# A nanobody against an archaeal SRP19

The target was the signal recognition particle 19 kDa protein of a Thermoplasmatales archaeon.

Target sequence: MREEQRYVLWPVYFDRRATRKQGRRVAREQAVPNPRTDEVLRAARKAGLEAEKQEKAAYPGRWWQREGRILVETEQSKTDIIHAVAQHLAKSRES

Starting nanobody, numbered sequentially: QVQLVESGGGLVQAGGSLRLSCAASGYLDDFFSVGWFRQAPGKEREGVAAMRTFSDDTLYADSVKGRFTISRDKGKNTVYLQMDSLKPEDTATYYCAASRIDGNDELKVHWGQGTQVTVSS

Folding the sequences together gives this model.
Amino acid sequence: MREEQRYVLWPVYFDRRATRKQGRRVAREQAVPNPRTDEVLRAARKAGLEAEKQEKAAYPGRWWQREGRILVETEQSKTDIIHAVAQHLAKSRES
Amino acid sequence: QVQLVESGGGLVQAGGSLRLSCAASGYLDDFFSVGWFRQAPGKEREGVAAMRTFSDDTLYADSVKGRFTISRDKGKNTVYLQMDSLKPEDTATYYCAASRIDGNDELKVHWGQGTQVTVSS
Repeated sequence: MREEQRYVLWPVYFDRRATRKQGRRVAREQAVPNPRTDEVLRAARKAGLEAEKQEKAAYPGRWWQREGRILVETEQSKTDIIHAVAQHLAKSRES
Repeated sequence: QVQLVESGGGLVQAGGSLRLSCAASGYLDDFFSVGWFRQAPGKEREGVAAMRTFSDDTLYADSVKGRFTISRDKGKNTVYLQMDSLKPEDTATYYCAASRIDGNDELKVHWGQGTQVTVSS
């Protein structure tokens, strides 16, 4: 059984406008334009993940990322949770 | 490996203008943000202006809004800071910076060597 890990998810991981070198971590077809941190948080929670928003003041380099980032605690791999969050984020945009 | 080189600093009277340039040795489009920081003697380095490399999003410190404009020339791999209505309080070493998220998912910032801006009253 895998131990619980704490991962950081940056909104740019899911940003269709960004290249992978710029920070995207999913295929463009699985990404959305201009993902907001609150959207990513909701998608993570809908994917069944224990997630919280880390405000910009609580992490290094906060000036560059105004909307914060997401901390996720999970027994799943980082790759699996990134794809799960992307799926729910895309679904939220379809309504 | 990116190297950033600033130019355009100097001595200018209050109310005057300067344009800073930052030439990059690597492709700035490989970073998700580029921008300018400054540091006055005895103070911490602070953000001045930043922009995304893939959108029109910009960010300015409140103290410079309306007076400073960040821009870039994608063809020349260069970032600019147009500084108008300069005040003595703008006196500082100005640093070009570019950021990316590294393989450990941490925000990493690459810094230039800095260029001095001195605004006389």

All structures and changes in binding described here were predicted by computation, not observed in experiments.

## The binder around the target's Trp64 and Gln22

The first candidate changed the binder's serine 33 to lysine and alanine 50 to isoleucine. Ser33, in CDR1, lay against the target's Trp64, and Ala50, in CDR2, against Trp63 and Trp64. The pair was predicted to be neutral, and the starting sequence remained the working design. Ile50 still met both tryptophans and Lys33 formed a salt bridge with the target's Glu67, but the binder's Arg52 lost its hydrogen bond to Gln65. Gains and losses may have cancelled.

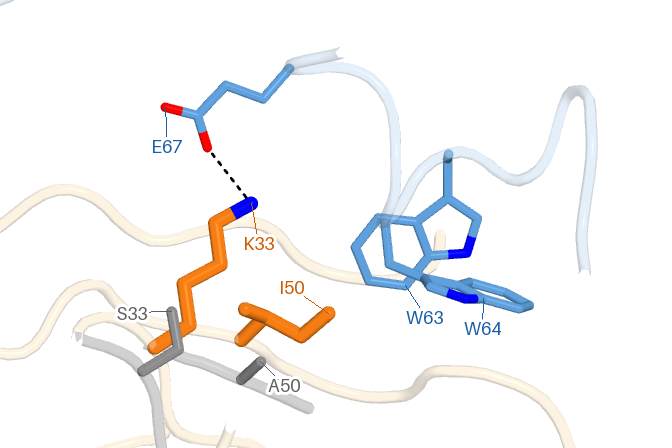
Serine 33 to lysine and alanine 50 to isoleucine near the target's Trp63, Trp64 and Glu67, with old side chains gray, new ones orange and target residues blue. These views use one predicted model apiece and draw its polar contacts as dashes; only those that persist from model to model count as bonds in the text.

Next, phenylalanine 32 was changed to asparagine and aspartate 57 to tryptophan. Phe32, in CDR1, rested on the target's Gln22, while Asp57, in CDR2, only grazed Arg17. This was predicted to be beneficial, and the candidate became the working design. Asn32 hydrogen-bonded to the Gln22 backbone, Trp57 settled against Trp64, and the binder's Ser99 gained a hydrogen bond to that same tryptophan. Either change could have supplied the benefit.

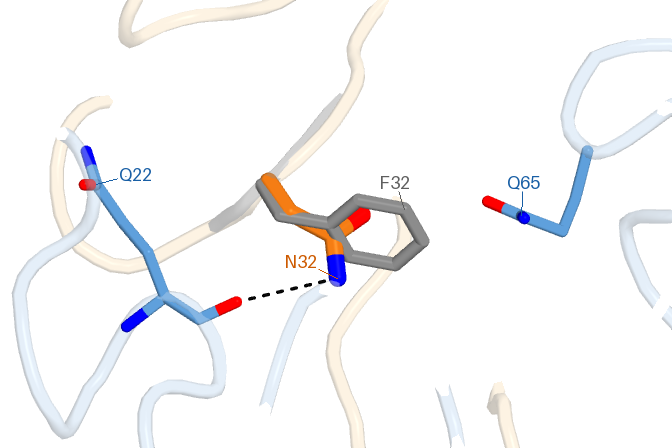
Phenylalanine 32 to asparagine, with the target's Gln22 and Gln65.

The following candidate changed phenylalanine 54 to leucine and alanine 98 to arginine. Phe54, in CDR2, covered a patch formed by the target's Val12, Arg17, Ala18 and Gln22; Ala98, in CDR3, hardly reached Trp64. By the model, this candidate was far less likely to bind. Leu54 made a backbone hydrogen bond to Arg17 but nestled against only Ala18, and the binder's Thr53 lost its bond to Gln22. Leucine probably could not replace the broad ring, though Arg98, which added no firm contact, may also have hurt.

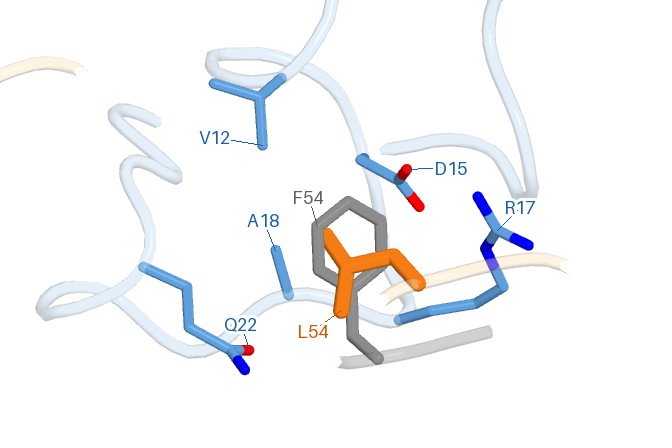
Phenylalanine 54 to leucine, with the target's Val12, Asp15, Arg17, Ala18 and Gln22.

Asparagine 32, serine 33 and serine 99 were then each changed to aspartate. Asn32 had bonded to the target's Gln22, and both serines had lain against Trp64, with CDR3's Ser99 also hydrogen-bonding to it. The combination was predicted to be severely damaging. The binder shifted, leaving Asp32 without a steady partner and Asp99 bonded to the target's Tyr59, while Asp33 stayed by Trp64. Clustered carboxylates, which are costly to withdraw from water, probably suited this aromatic surface poorly.

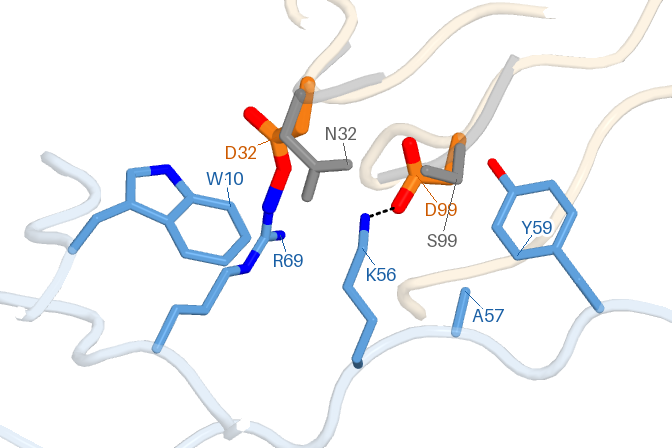
Serine 99 and asparagine 32 to aspartate, with the old binder laid onto the new pose near the target's Trp10, Lys56, Ala57, Tyr59 and Arg69.

## The target's Lys78 and the patch around Ala18

Another candidate changed serine 55 to arginine and aspartate 105 to asparagine. Ser55, in CDR2, brushed the target's Arg17. Asp105, in CDR3, formed salt bridges with Arg25 and Lys78 and hydrogen bonds with Trp10 and Tyr13. The prediction was strongly deleterious. Asn105 kept hydrogen bonds to these residues, but a neutral amide cannot form salt bridges, which suggested that the charge mattered. Arg55 bonded to the target's Asn34, yet also brought positive charge to a position near Arg17.

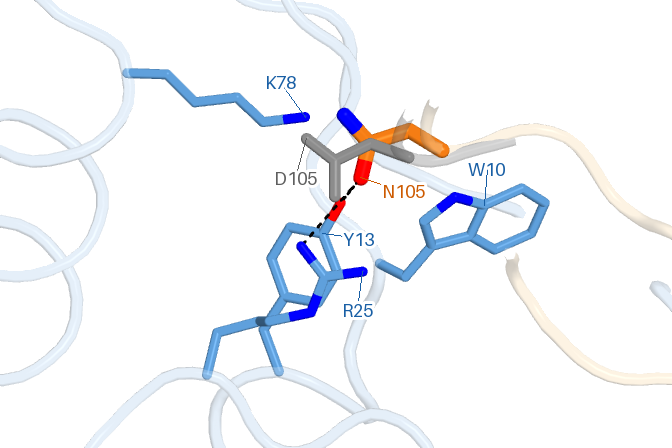
Aspartate 105 to asparagine, with the target's Trp10, Tyr13, Arg25 and Lys78.

Glycine 35 to alanine was tried with phenylalanine 54 to proline. Gly35, at the end of CDR1, scarcely met the target's Trp64, whereas Phe54 spanned the patch around Ala18. The candidate was far less likely to bind, by the model, which could not place it reliably on the target. No new contacts could be read, but proline both removes the aromatic ring and restricts the backbone, so it may have distorted CDR2.

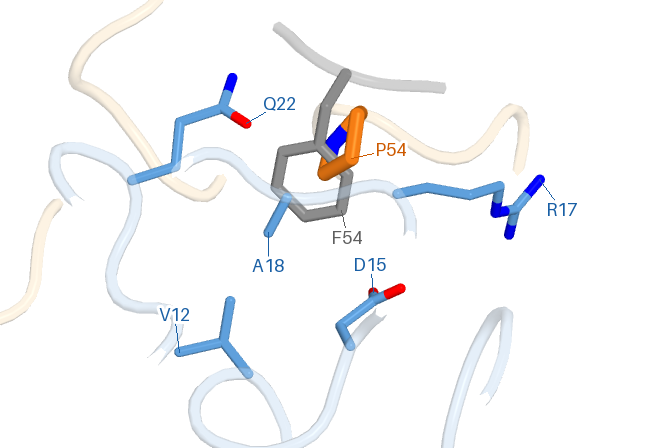
Phenylalanine 54 to proline, with the target's Val12, Asp15, Arg17, Ala18 and Gln22.

Glycine 35 was next changed to arginine, and serine 99 to threonine. Both old residues sat by the target's Trp64, the glycine marginally and the serine with a hydrogen bond. These changes were predicted to be highly damaging, and again no trustworthy arrangement emerged. A long charged side chain and an added methyl group may have crowded the space that received the tryptophan.

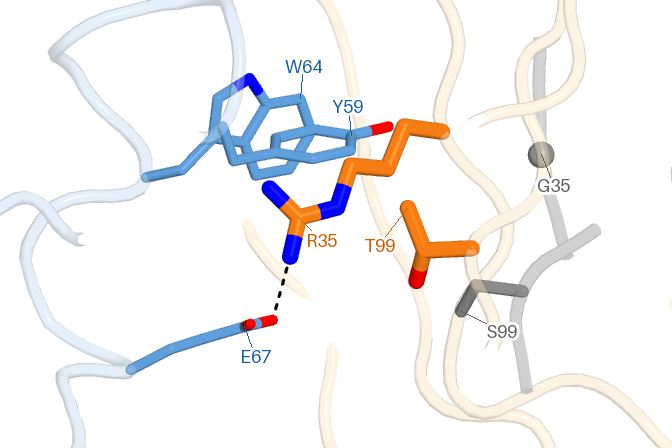
Glycine 35 to arginine and serine 99 to threonine, with the target's Tyr59, Trp64 and Glu67.

Glycine 35 to alanine returned, now with phenylalanine 54 to isoleucine, at the positions facing the target's Trp64 and the Ala18 patch respectively. The result was predicted to be strongly deleterious. This time the binder could be placed, implicating proline in the earlier uncertainty. Ala35 touched Trp64, but Ile54 retained only Ala18, and the binder's Thr53 again lost Gln22. As with leucine, an aliphatic side chain seemed to cover too little of the patch.

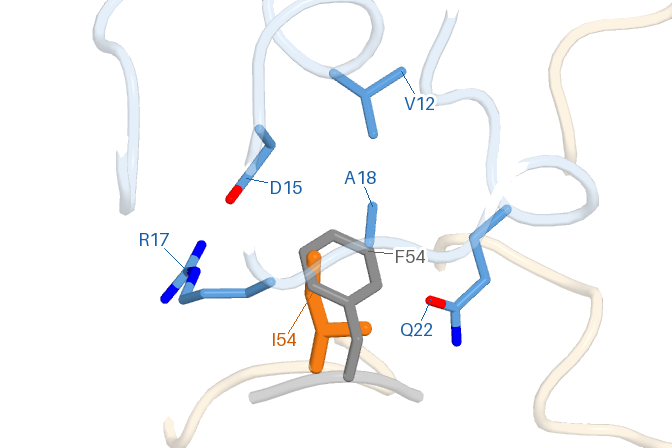
Phenylalanine 54 to isoleucine, with the target's Val12, Asp15, Arg17, Ala18 and Gln22.

## The surface between the target's Val12 and Gln65

The next candidate changed asparagine 32 to tyrosine, serine 33 to glycine and phenylalanine 54 to tyrosine. The old residues contacted the target's Gln22, Trp64 and the Ala18 patch, respectively. Together the changes were predicted to be advantageous, and all were carried into the working design. Tyr32 reached across Val12, Trp64 and Gln65, Tyr54 preserved the whole patch, and Gly33 largely withdrew from Trp64. The wider reach of Tyr32 was a plausible cause, although it was not tested alone.

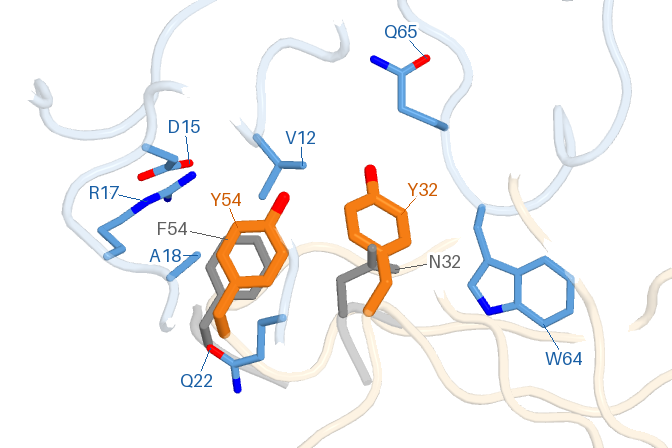
Phenylalanine 54 and asparagine 32 to tyrosine, with the target's Val12, Asp15, Arg17, Ala18, Gln22, Trp64 and Gln65.

Phenylalanine 31, which skimmed the target's Gln22, was then changed to aspartate, and tyrosine 32, lying across Val12, Trp64 and Gln65, to arginine. By the model, binding became much less likely. Asp31 remained peripheral, and Arg32 made only glancing contact with Val12, Gln22 and Glu67. A flexible charged chain was probably a poor substitute for the ring, and losing Phe31 may also have unsettled CDR1.

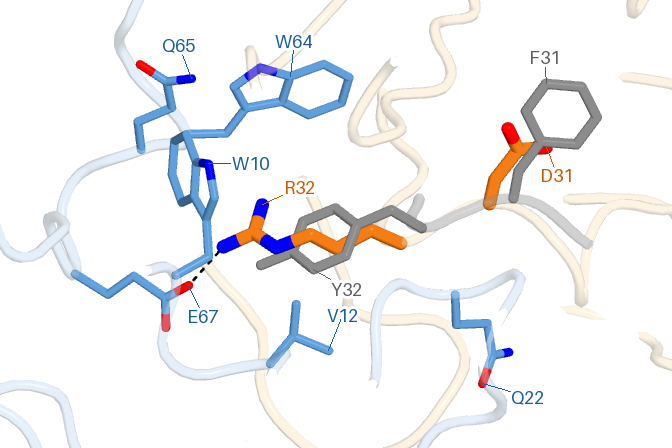
Tyrosine 32 to arginine and phenylalanine 31 to aspartate, with the target's Trp10, Val12, Gln22, Trp64, Gln65 and Glu67.

Tryptophan 57 was changed back to aspartate, alongside glycine 103 to aspartate. Trp57 leaned on the target's Trp64, and Gly103, in CDR3, lay just within reach of Lys78. This candidate was predicted to be beneficial and became the working design. Asp57 had no steady partner, but Asp103 made a backbone hydrogen bond with Lys78, and the binder's Tyr32 and Arg52 both gained bonds to Gln65. Trp57 thus appeared dispensable here, and extra negative charge may have suited the lysine's surroundings.

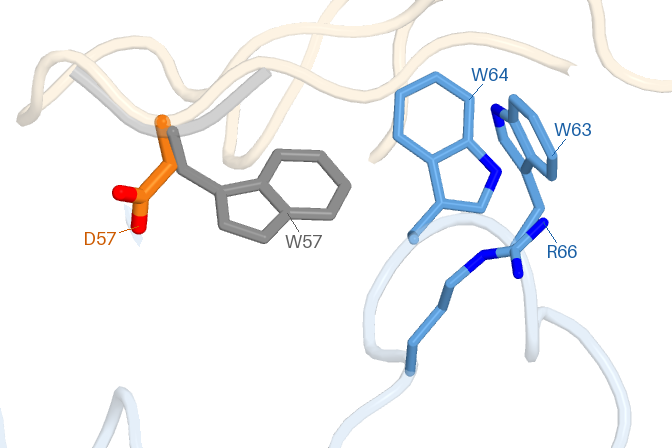
Tryptophan 57 to aspartate, with the target's Trp63, Trp64 and Arg66.

## CDR3 at the target's Trp10 and Tyr13, and the neighboring loops

A further candidate changed tyrosine 32 to histidine and isoleucine 101 to methionine. Tyr32 touched the target's Val12 and Trp64 and bonded to Gln65; Ile101 lay against Trp10 and Tyr13, with a backbone hydrogen bond to Arg25. The pair was predicted to be severely damaging. Met101 kept both aromatic neighbors and reached Gly23 but lost the Arg25 bond, and His32 held only Val12. The binder's Arg52 also let go of Trp64 and Gln65. The smaller ring may have been unable to span this surface.

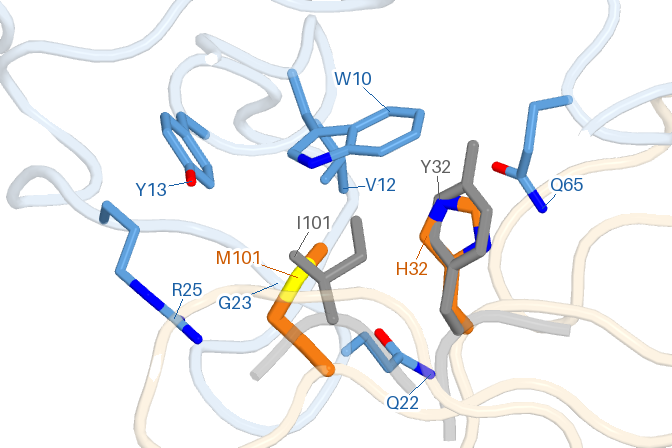
Isoleucine 101 to methionine and tyrosine 32 to histidine, with the target's Trp10, Val12, Tyr13, Gln22, Gly23, Arg25 and Gln65.

Glycine 33 to asparagine came with aspartate 105 to glutamate. Gly33 had little contact with the target's Trp64, while Asp105 engaged Val8, Trp10, Tyr13 and Lys78. The model made this candidate far less likely to bind. Glu105 retained the Lys78 salt bridge but lost Tyr13, suggesting that length mattered as well as charge. Asn33 moved against Trp64 and may have displaced the binder's Tyr32, which lost that contact.

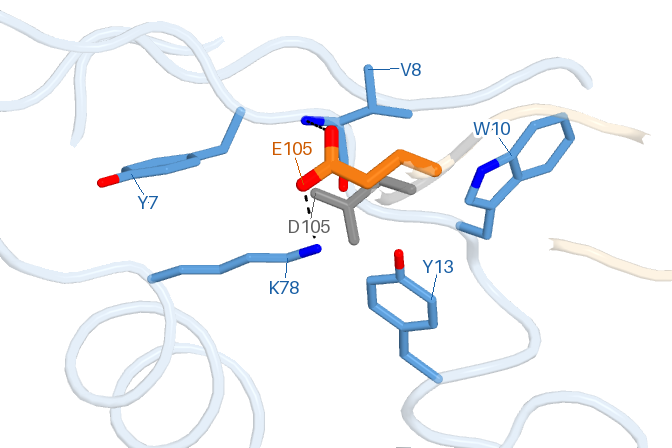
Aspartate 105 to glutamate, with the target's Tyr7, Val8, Trp10, Tyr13 and Lys78.

Glycine 33 was then changed to glutamate, and CDR3's aspartate 102 to valine. They had only grazed the target's Trp64 and Arg25, respectively. The outcome was predicted to be deleterious, though less so than the preceding one. Val102 stayed marginal. Glu33 met Trp64 and formed a salt bridge with Arg66, but the binder's Tyr32 lost Trp64, and both it and Arg52 lost their bonds to Gln65. With tyrosine next door, a side chain at position 33 again seemed to interfere.

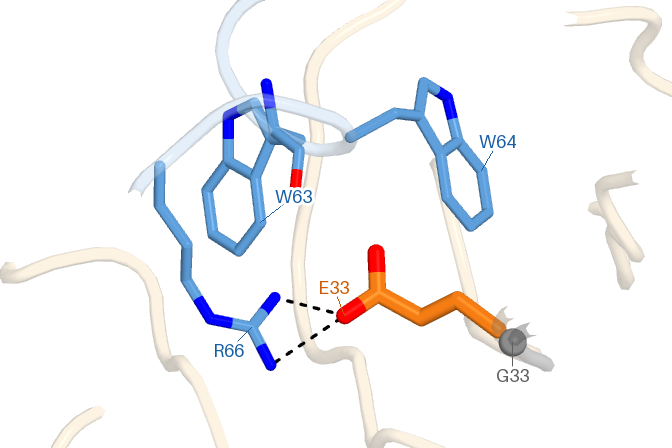
Glycine 33 to glutamate, with the target's Trp63, Trp64 and Arg66.

The next changes were tyrosine 54 to phenylalanine and isoleucine 101 to valine. Tyr54 covered the target's Ala18 patch, and Ile101 contacted Trp10, Tyr13 and Arg25. Although chemically modest, they were predicted to be highly damaging. Phe54 lost Val12, Val101 kept only Trp10, and the binder's Arg52 and Asp103 lost their hydrogen bonds to the target. Since phenylalanine had served in earlier working designs, the shortened side chain at 101 was a reasonable suspect, but the effects could not be separated.

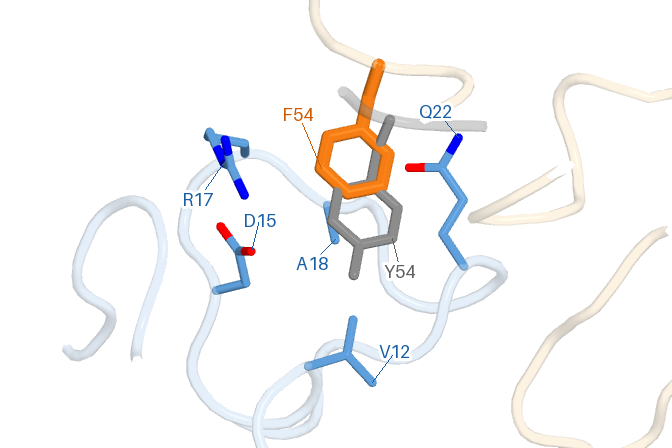
Tyrosine 54 to phenylalanine, with the target's Val12, Asp15, Arg17, Ala18 and Gln22.

## CDR2 and the edges of the target's Trp64 site

Tyrosine 54 to aspartate was paired with aspartate 102 to tyrosine. The former had covered the target's Ala18 patch, and the latter had brushed Arg25. The prediction was strongly deleterious, with no dependable placement of the binder. Contacts therefore offered no explanation, though a small carboxylate would be expected to cover the nonpolar Val12 and Ala18 poorly, even with Arg17 nearby.

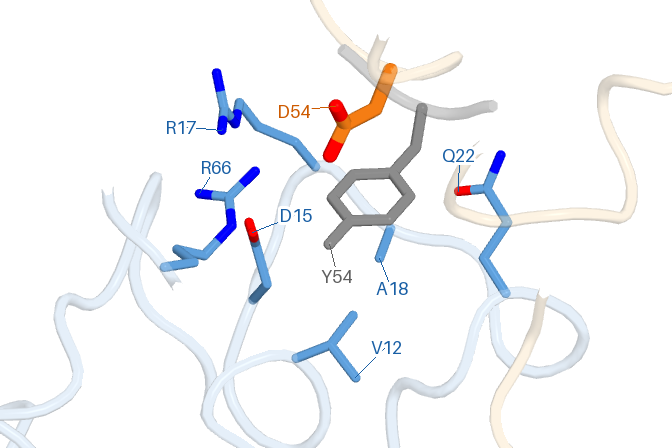
Tyrosine 54 to aspartate, with the target's Val12, Asp15, Arg17, Ala18, Gln22 and Arg66.

Arginine 52 was changed to leucine and aspartate 103 to tyrosine. Arg52, in CDR2, hydrogen-bonded to the target's Gln65 and the Trp64 backbone, and Asp103 made a backbone bond with Lys78. The changes were predicted to be tolerated, with no clear gain, so the working design was kept. Leu52 lay against Trp64, perhaps replacing polar bonds with nonpolar contact. Tyr103 preserved the backbone bond, which evidently did not require an acidic side chain.

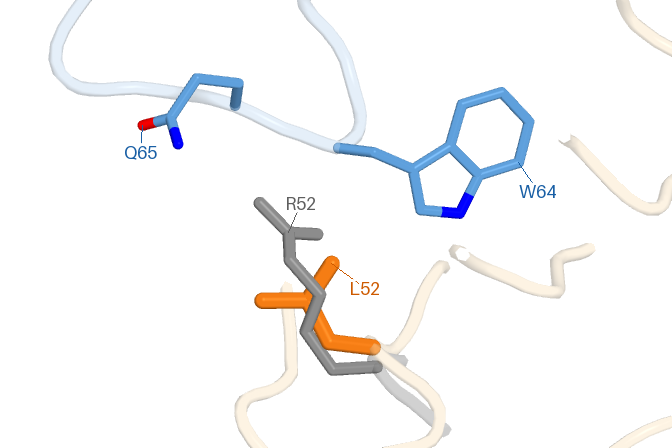
Arginine 52 to leucine, with the target's Trp64 and Gln65.

Another candidate changed leucine 28 to isoleucine and serine 99 to alanine. Leu28, in CDR1, had no steady contact with the target, and Ser99 still adjoined Trp64 but no longer hydrogen-bonded to it. By the model this candidate was more likely to bind, and it became the working design. Ile28 remained out of contact and Ala99 stayed against Trp64. The binder's Leu107 gained the target's Gly61, while Tyr32 lost Trp64. Removing an unpaired hydroxyl beside the tryptophan may have helped, but the contacts did not clearly explain the gain.

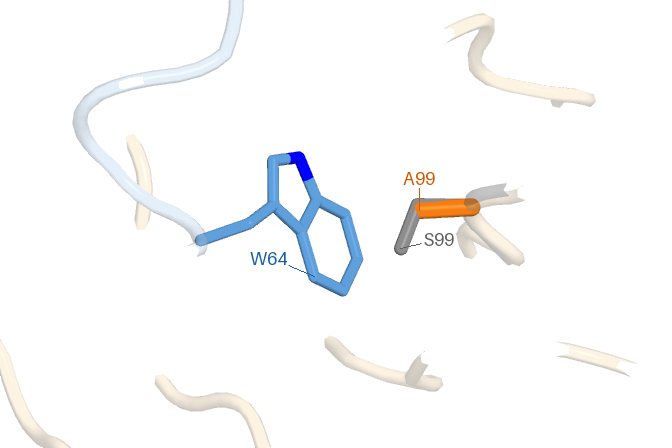
Serine 99 to alanine, with the target's Trp64.

Tyrosine 54 to histidine was combined with aspartate 105 to glycine. Tyr54 occupied the target's Ala18 patch, and Asp105 engaged Val8, Trp10, Tyr13 and Lys78. This was predicted to be severely damaging. His54 hydrogen-bonded to Asp15 and Arg17 but gave up Val12 and Gln22, while Gly105 kept only the backbone bond to Trp10. The new polar bonds apparently could not offset the lost surface and salt bridge.

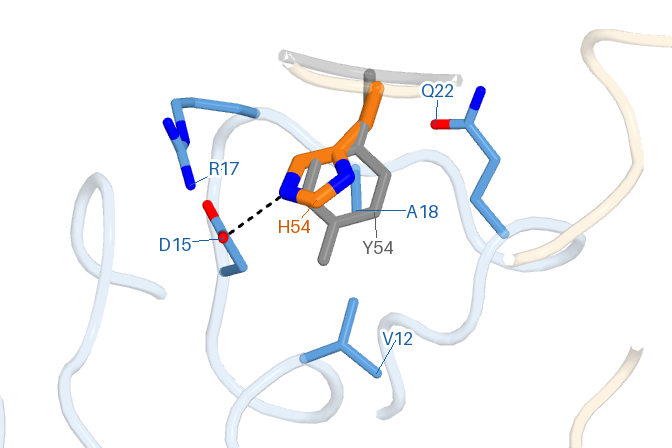
Tyrosine 54 to histidine, with the target's Val12, Asp15, Arg17, Ala18 and Gln22.

## What the target wanted from a binder

The best design carried Ile28, Tyr32, Gly33, Tyr54, Ala99 and Asp103 in place of the starting residues. It was predicted to be far more likely to bind than the starting nanobody, and its interface was modelled with confidence.

Final sequence: QVQLVESGGGLVQAGGSLRLSCAASGYIDDFYGVGWFRQAPGKEREGVAAMRTYSDDTLYADSVKGRFTISRDKGKNTVYLQMDSLKPEDTATYYCAAARIDDNDELKVHWGQGTQVTVSS

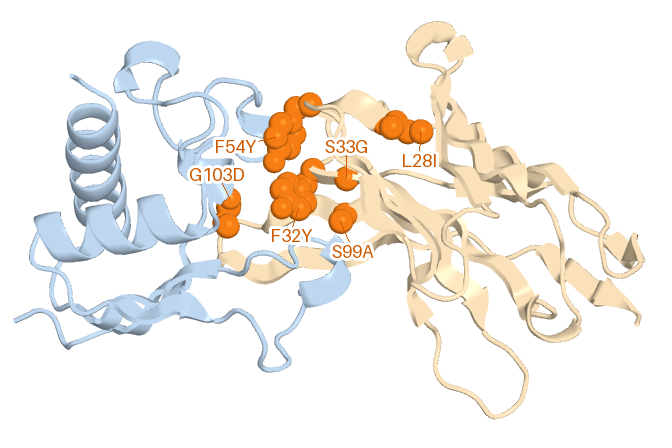
The whole final complex, with the target pale blue, the binder pale orange and side chains that differ from the start shown as orange spheres.

Because changes always came in groups, the preferences at single positions remained inferences. The predictions favored a largely nonpolar seat for the target's Trp63 and Trp64, built from the binder's Phe37, Ala50, Leu59, Ala97, Ala99, Leu107 and Val109, with glycine left at position 35. They favored a large aromatic ring at binder position 54, preferably tyrosine, over the target's Val12, Arg17, Ala18 and Gln22, with the binder's Asp29 and Thr53 bonding to Gln22. Tyrosine at 32, followed by glycine, linked the target's Val12 and Gln65.

In CDR3, the predictions favored isoleucine at 101 against the target's Trp10 and Tyr13, and aspartate at 105, whose charge and length suited Lys78 and Tyr13 together. Binder positions 50, 52, 57 and 103 appeared more permissive. The predictions argued against small or aliphatic residues at 54, any of the tested replacements for Asp105, and crowding or clustered acidic groups around the target's Trp64. New salt bridges or hydrogen bonds did not rescue candidates that had given up these established contacts.